Interviewer: What surface of the target does this binder cover?

Designer: A helical stretch and the neighboring strand edge of an ABM domain-containing protein from Actinomycetes. The structures and binding effects discussed here are all computed predictions, not experimental findings.

Interviewer: The target sequence is: MITVLARLTSRPGEHESLLAVLTAYADHVKTERGTVVFQLFTEPESPRTVVAFEVYADQEALDEHSRSQQRVELGRHLEELVESASLSWLEPLAGHGLPITSPR

The starting design, a 90-residue minibinder, is: SREERKRKVREIVKRILKKYGVDPEKADIALIFIEKPLPVKIYDLGDNAYVVNLVASSPEFPNILVQILVKGVTKEKVEKIVEDLVKELQ

Predicted starting complex, target first:
């Protein structure tokens, strides 16, 4: 499984628009069978930031997600709305409640 | 400025697309500031269309994620486009 943590910080004044775009996009992601988790969070201490916790079944699932028409369209919106983005690839260590395991 | 950096990167992308016979105005180009580098990816959409993801980086400027949708290109042509983009932007 492939785990990604994304942080998207809106330009000043674009916070509501970013939330709307990402929320609509998350609704589409429900149709992607290989996307195991796609969960959005707000960050109270960084009010212009949205955090996405993403888990893909494998590289093929991530590639399908990345090349989808909806993801390409999202990129055009993000250029206008996002001040900066950060993506981190994570390896599972330990935990409970998520369907992810230690990497092999 | 950050906006000036975006303009410079966009012009490089357009110039390289034009070098390979791609009309830059028919390609979709999105530029997003990003904190860390990402690997280069070329996604085949079928019908001679590709999505390219790469990072424009510099010791002096923040990283920019470059997303390009190109149509009407062979796999060999898009690979050469990406090779030139990497040379100019990384």
């Amino acid at each position: 499984m492939i785990t990604v943590l994304a942080r998207l910080t809106s330009r000043p004044g674009e916070h509501e628009s970013l939330l709307a775009v990402l929320t609509a996009y998350a609704d589409h992601v429900k149709t992607e069978r290989g996307t195991v988790v796609f969960q959005l969070f707000t960050e109270p201490e960084s009010p212009r930031t949205v955090v996405a916790f993403e888990v893909y079944a494998d590289q093929e699932a991530l590639d399908e997600h990345s090349r989808s028409q909806q993801r390409v369209e999202l990129g055009r919106h993000l250029e206008e709305l996002v001040e900066s983005a950060s993506l981190s690839w994570l390896e599972p260590l330990a935990g409970h409640g998520l369907p992810i395991t230690s990497p092999r | 400025s950050r906006e000036e950096r975006k303009r410079k990167v966009r012009e490089i992308v357009k110039r390289i697309l034009k070098k390979y016979g791609v009309d830059p105005e028919k390609a979709d180009i999105a530029l997003i500031f990003i904190e860390k580098p990402l690997p280069v990816k070329i996604y085949d959409l079928g019908d001679n269309a590709y999505v390219v993801n790469l990072v424009a980086s510099s010791p002096e400027f923040p990283n920019i994620l470059v997303q390009i949708l190109v149509k009407g290109v062979t796999k060999e042509k898009v690979e050469k486009i990406v090779e030139d983009l990497v040379k100019e932007l990384q």

How do they meet?

Designer: The binder's first strand runs alongside the target's, with binder F33 and E35 making backbone hydrogen bonds to target A85. Binder Y43 and L45 rest on the helical stretch, and binder E3, R10 and D28 form salt bridges with target R11, E79 and R76, respectively.

Interviewer: Quick check on K6Y/V55T: gain, loss, or wash?

Designer: A predicted gain, and this candidate becomes the running best. In the binder's first helix, K6 hydrogen-bonds to the backbone of target E79 but sits near the like charge of target R11. Tyrosine only grazes both. Relieving that repulsion may help, though V55T, away from the interface, is not tested separately.

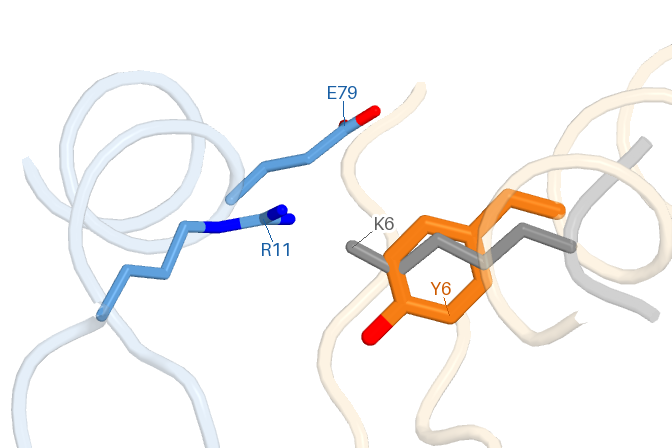
K6Y beside target R11 and E79, with the old side chain gray, the new one orange and target residues blue. Throughout, dashed lines are the polar contacts of just the one model drawn; a bond that most other predictions lack is treated as absent in the text.

Interviewer: Does A30K/L31Y/I32H/L38W leave binding unchanged?

Designer: No, predicted binding drops sharply, and no reliable pose emerges. In the running best, binder A30, L31 and I32 meet target G75, E79 and L78, while loop residue L38 touches target L87. Larger or more polar side chains may disrupt that close fit, but no single mutation can be blamed.

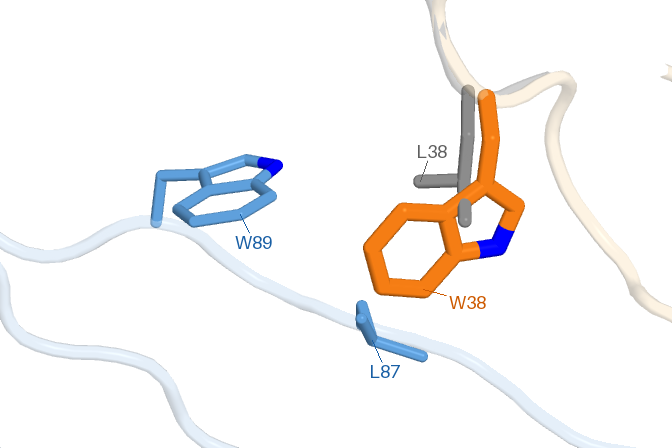
L38W near target L87 and W89, with the variant laid onto the earlier design's pose.

Interviewer: True or false: F33G would outperform the running best.

Designer: False, the two are predicted to roughly tie. Glycine gives up the ring's contact with target S84 but keeps the backbone hydrogen bond to target A85. The backbone seems to matter more than the side chain here.

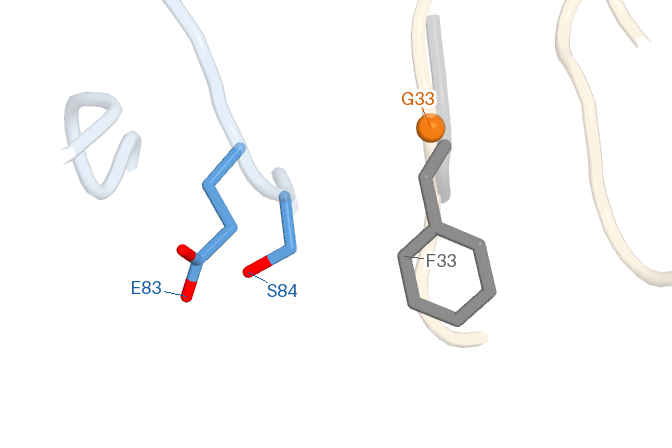
F33G beside target E83 and S84.

Interviewer: Would K26E be a step backward?

Designer: No, in the predictions it is more like standing still. Neither residue makes a lasting target contact from this binder loop, which probably explains why reversing the charge matters so little.

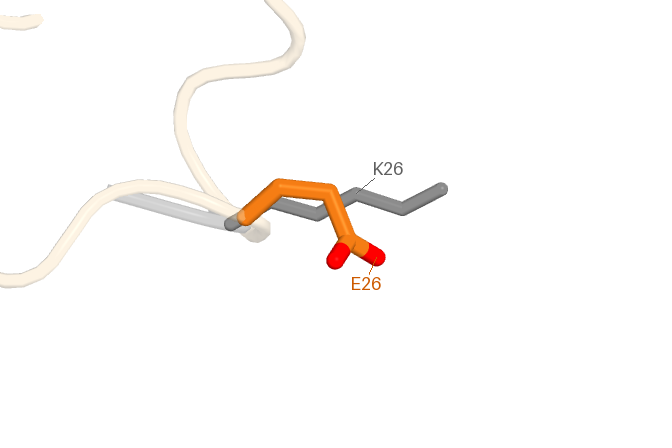
K26E, with no target residue close enough to draw.

Interviewer: Should I prioritize Y43M when choosing binders to make?

Designer: No, predicted binding falls. On the binder's second strand, Y43 lies across target D63, S66 and R67. Methionine keeps only S66, suggesting that a slim, flexible chain cannot replace the broad ring.

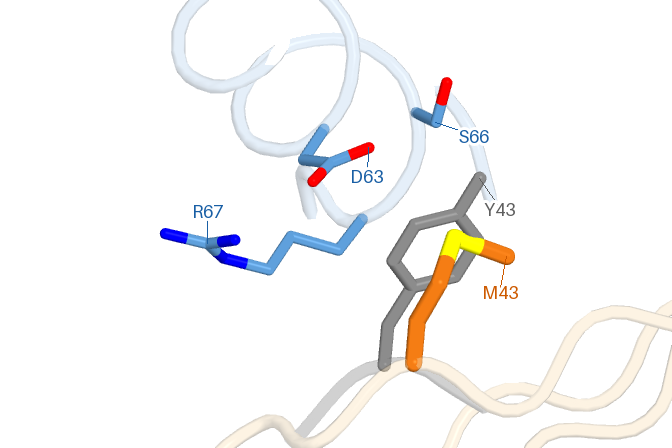
Y43M against target D63, S66 and R67.

Interviewer: Gain, loss, or wash for L69K?

Designer: A computed gain, so it joins the running best. Leucine on the binder's fourth strand touches target V72. Lysine keeps that contact and adds a hydrogen bond to target Q69, plausibly because it offers both a hydrocarbon stem and a polar tip. Binder D28 also settles against V72.

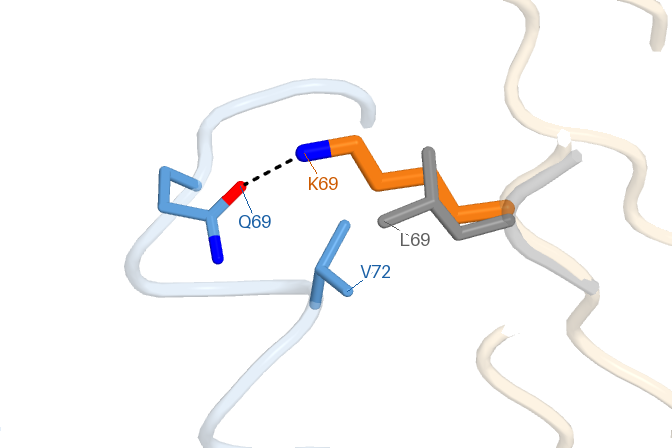
L69K beside target Q69 and V72.

Interviewer: Is binding unchanged with L31F/Y43F?

Designer: No, it is predicted to fall steeply. Binder F31 keeps the backbone hydrogen bond to target E79 and adds packing there, while F43 covers the same residues as tyrosine. The contacts do not explain the loss, and either mutation could be responsible.

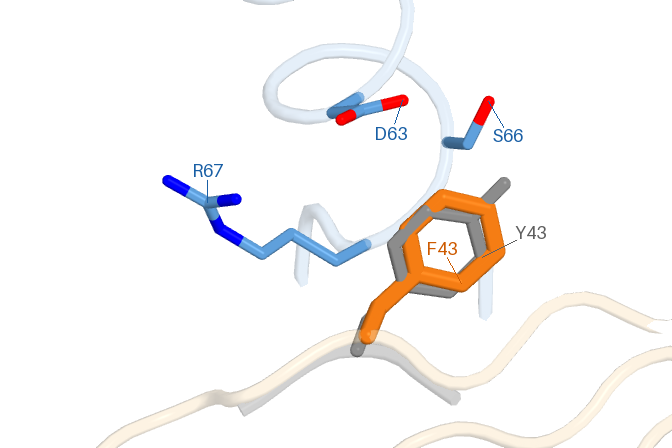
Y43F against target D63, S66 and R67.

Interviewer: True or false: R10K/E35M would beat the running best.

Designer: False, it is expected to do far worse. Binder K10 retains the salt bridge to target E79, and M35 retains the backbone bond to target A85 and contact with S86. Binder D28 slips off target V72, but that hardly accounts for so large a drop.

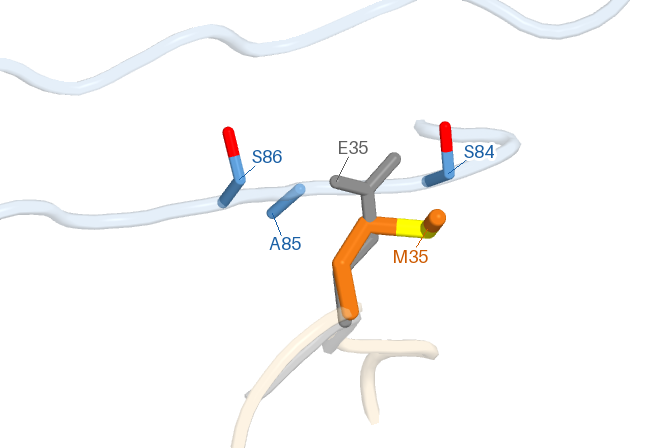
E35M beside target S84, A85 and S86.

Interviewer: Would L38K set this binder back?

Designer: Yes, modelled binding worsens. The loop leucine just brushes target W89, and lysine just brushes target L87. A charge may be unwelcome beside these hydrophobic residues, though such faint contacts are weak evidence.

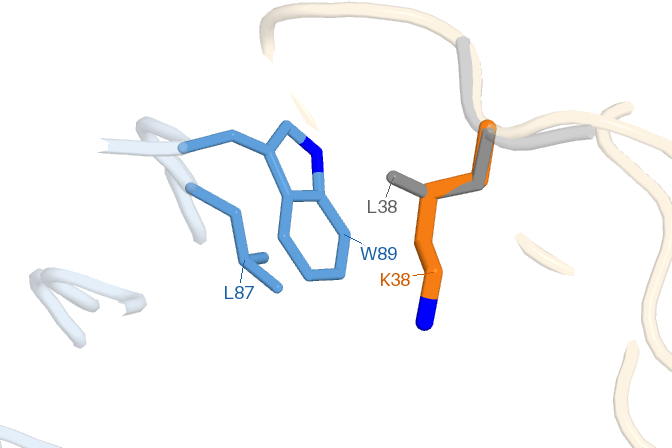
L38K near target L87 and W89.

Interviewer: Does V86L deserve priority?

Designer: Not particularly, as predicted binding stays about the same. This position in the binder's second helix has no steady contact with the target, whichever hydrophobic residue fills it.

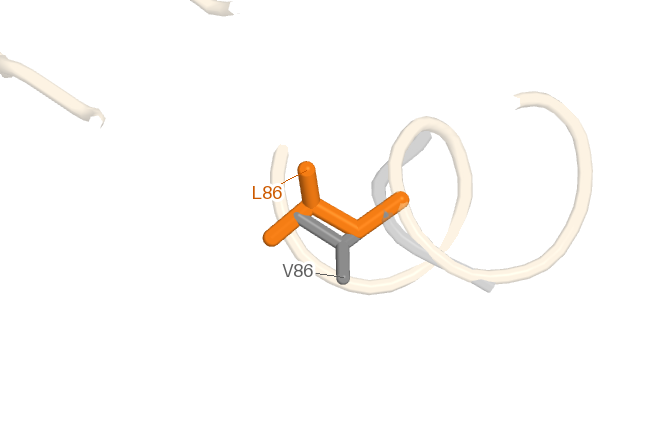
V86L, with no target residue near enough to show.

Interviewer: Quick check on D28H/L45F: gain, loss, or wash?

Designer: A predicted loss. Histidine still touches target V72 but trades the salt bridge with target R76 for simple packing. Binder F45 reaches target Q69 as well as R67, while binder Q67 loses its hydrogen bond to the V72 backbone. The missing charge pair is a plausible cause, but the mutations come together.

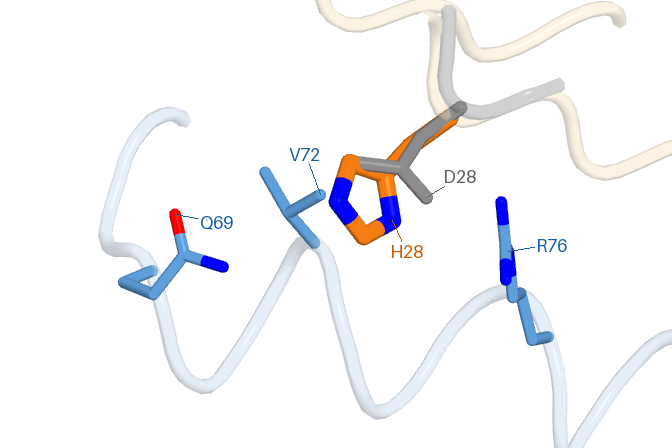
D28H among target Q69, V72 and R76.

Interviewer: Does R10M/K41R/Y43R/Q67E leave binding where it is?

Designer: No, computed binding is much weaker, with no trustworthy pose. Binder K41 only skims target Q59, but the other mutations replace the salt-bridge partner of target E79, the ring over the helix, and the hydrogen-bond donor to target V72. Their separate costs are unknown.

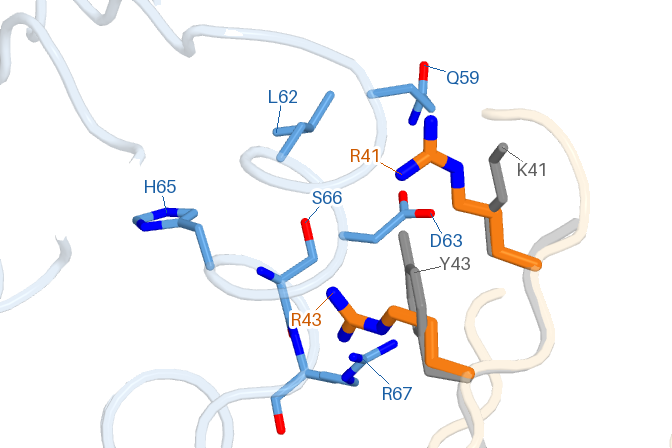
Y43R and K41R near target Q59, L62, D63, H65, S66 and R67, with the variant laid onto the earlier design's pose.

Interviewer: True or false: D28N would outperform the running best.

Designer: False, it is predicted to underperform. Asparagine is nearly aspartate's size and still touches target V72, but it is neutral, and the salt bridge to target R76 disappears. That points to the negative charge as useful.

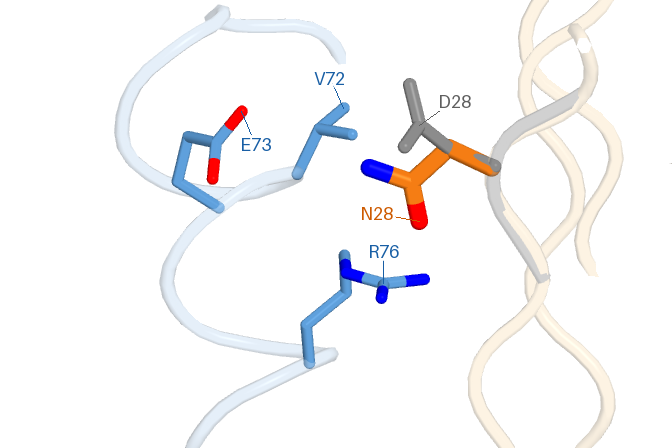
D28N near target V72, E73 and R76.

Interviewer: Would D28E be a step backward?

Designer: No, a predicted step forward, and it is carried on. Glutamate keeps the R76 salt bridge and V72 contact, and adds a hydrogen bond to target Q69. Binder A30 also comes against R76. With histidine and asparagine in mind, this position appears to favor an acid, helped by extra reach.

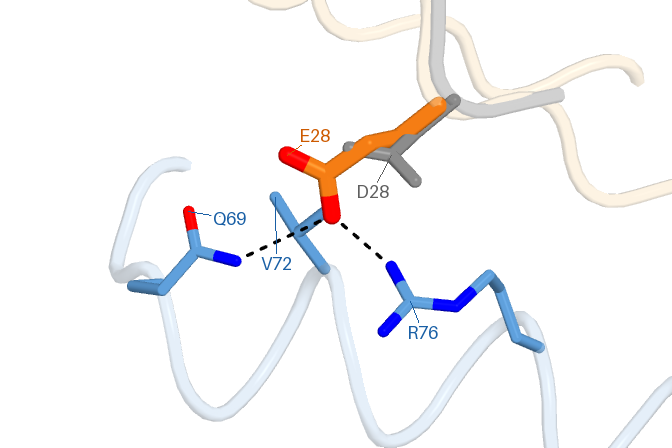
D28E among target Q69, V72 and R76.

Interviewer: Should I prioritize N53Y?

Designer: There is no particular reason to, since predicted binding barely moves. Asparagine on the binder's third strand has no steady target contact, whereas tyrosine rests on target S66 and hydrogen-bonds to its backbone. Other contacts form too, but binder E28 and K69 both lose their bonds to target Q69, so gains and losses may cancel.

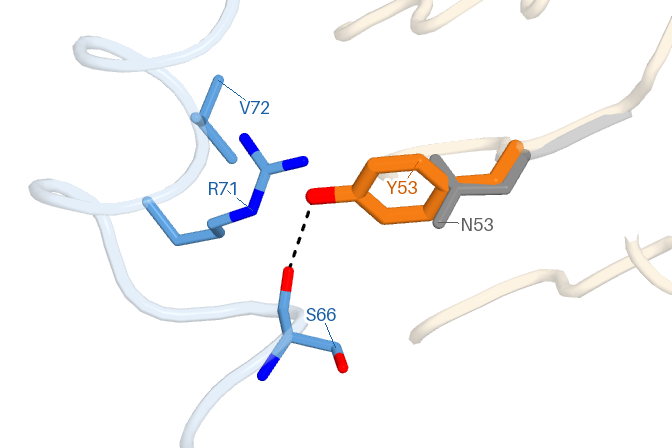
N53Y near target S66, R71 and V72.

Interviewer: And F33Y/L45A/N53Y/S57G: gain, loss, or wash?

Designer: A modelled gain, and all four enter the running best. Binder Y33 keeps phenylalanine's contacts, A45 largely withdraws from target R67, and loop position 57 stays off the interface. Y53 again engages target S66, this time with the Q69 bonds intact. Binder V51 gains contact with target V72, and binder Q67 bonds to target R71. Perhaps the smaller A45 leaves room for this arrangement, but N53Y alone ties and the others are not isolated.

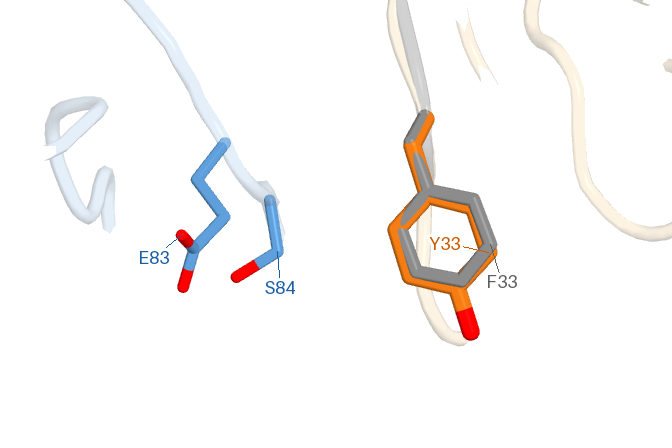
F33Y beside target E83 and S84.

Interviewer: Does R2Y/I29F leave binding unchanged?

Designer: No, predicted binding goes down. Binder R2 hydrogen-bonds to the backbone of target E83, despite lying near target R11, and tyrosine makes no lasting contact. Binder position 29 only grazes target R76 and E79 either way. The lost bond may matter, though I29F could contribute.

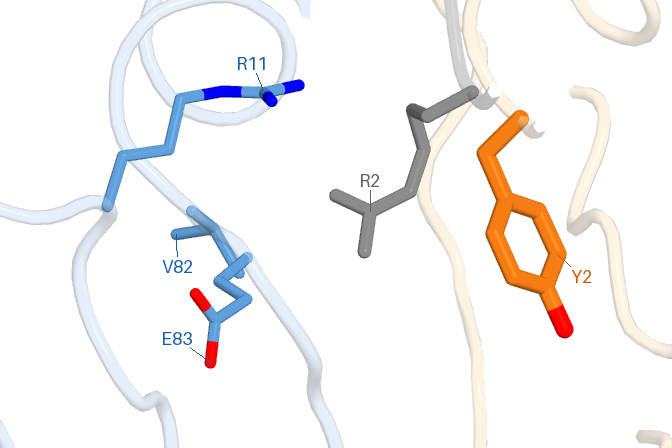
R2Y near target R11, V82 and E83.

Interviewer: Which design comes out best overall?

Designer: The one carrying K6Y/D28E/F33Y/L45A/N53Y/V55T/S57G/L69K. It is predicted to bind far better than the start, with a confidently modelled interface.

Its sequence is: SREERYRKVREIVKRILKKYGVDPEKAEIALIYIEKPLPVKIYDAGDNAYVVYLTAGSPEFPNILVQIKVKGVTKEKVEKIVEDLVKELQ

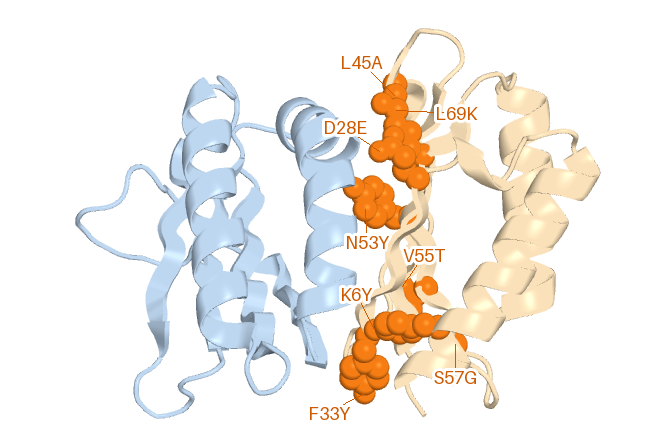
The final complex, with the target pale blue, the binder pale orange and side chains that differ from the start as orange spheres.

Interviewer: What does this target want from a binder?

Designer: The predictions favor a strand paired with target A85 through the backbone of binder positions 33 and 35, with A30 and I32 fitted against target G75 and L78. Over the helix they favor tyrosine at binder 43, accompanied by Y53 in the best design. Around target Q69 and V72, they favor long side chains with polar tips, namely binder E28, Q67 and K69. The acid at 28 seems useful, although its salt bridge to target R76 is not seen in the final model.

They also support keeping binder R2, E3 and R10 for their polar contacts, with neutral Y6 near target R11. They disfavor neutralizing binder 28, methionine at 43, lysine at 38, and loading the first strand with bulkier residues, though that last evidence comes only from combined mutations.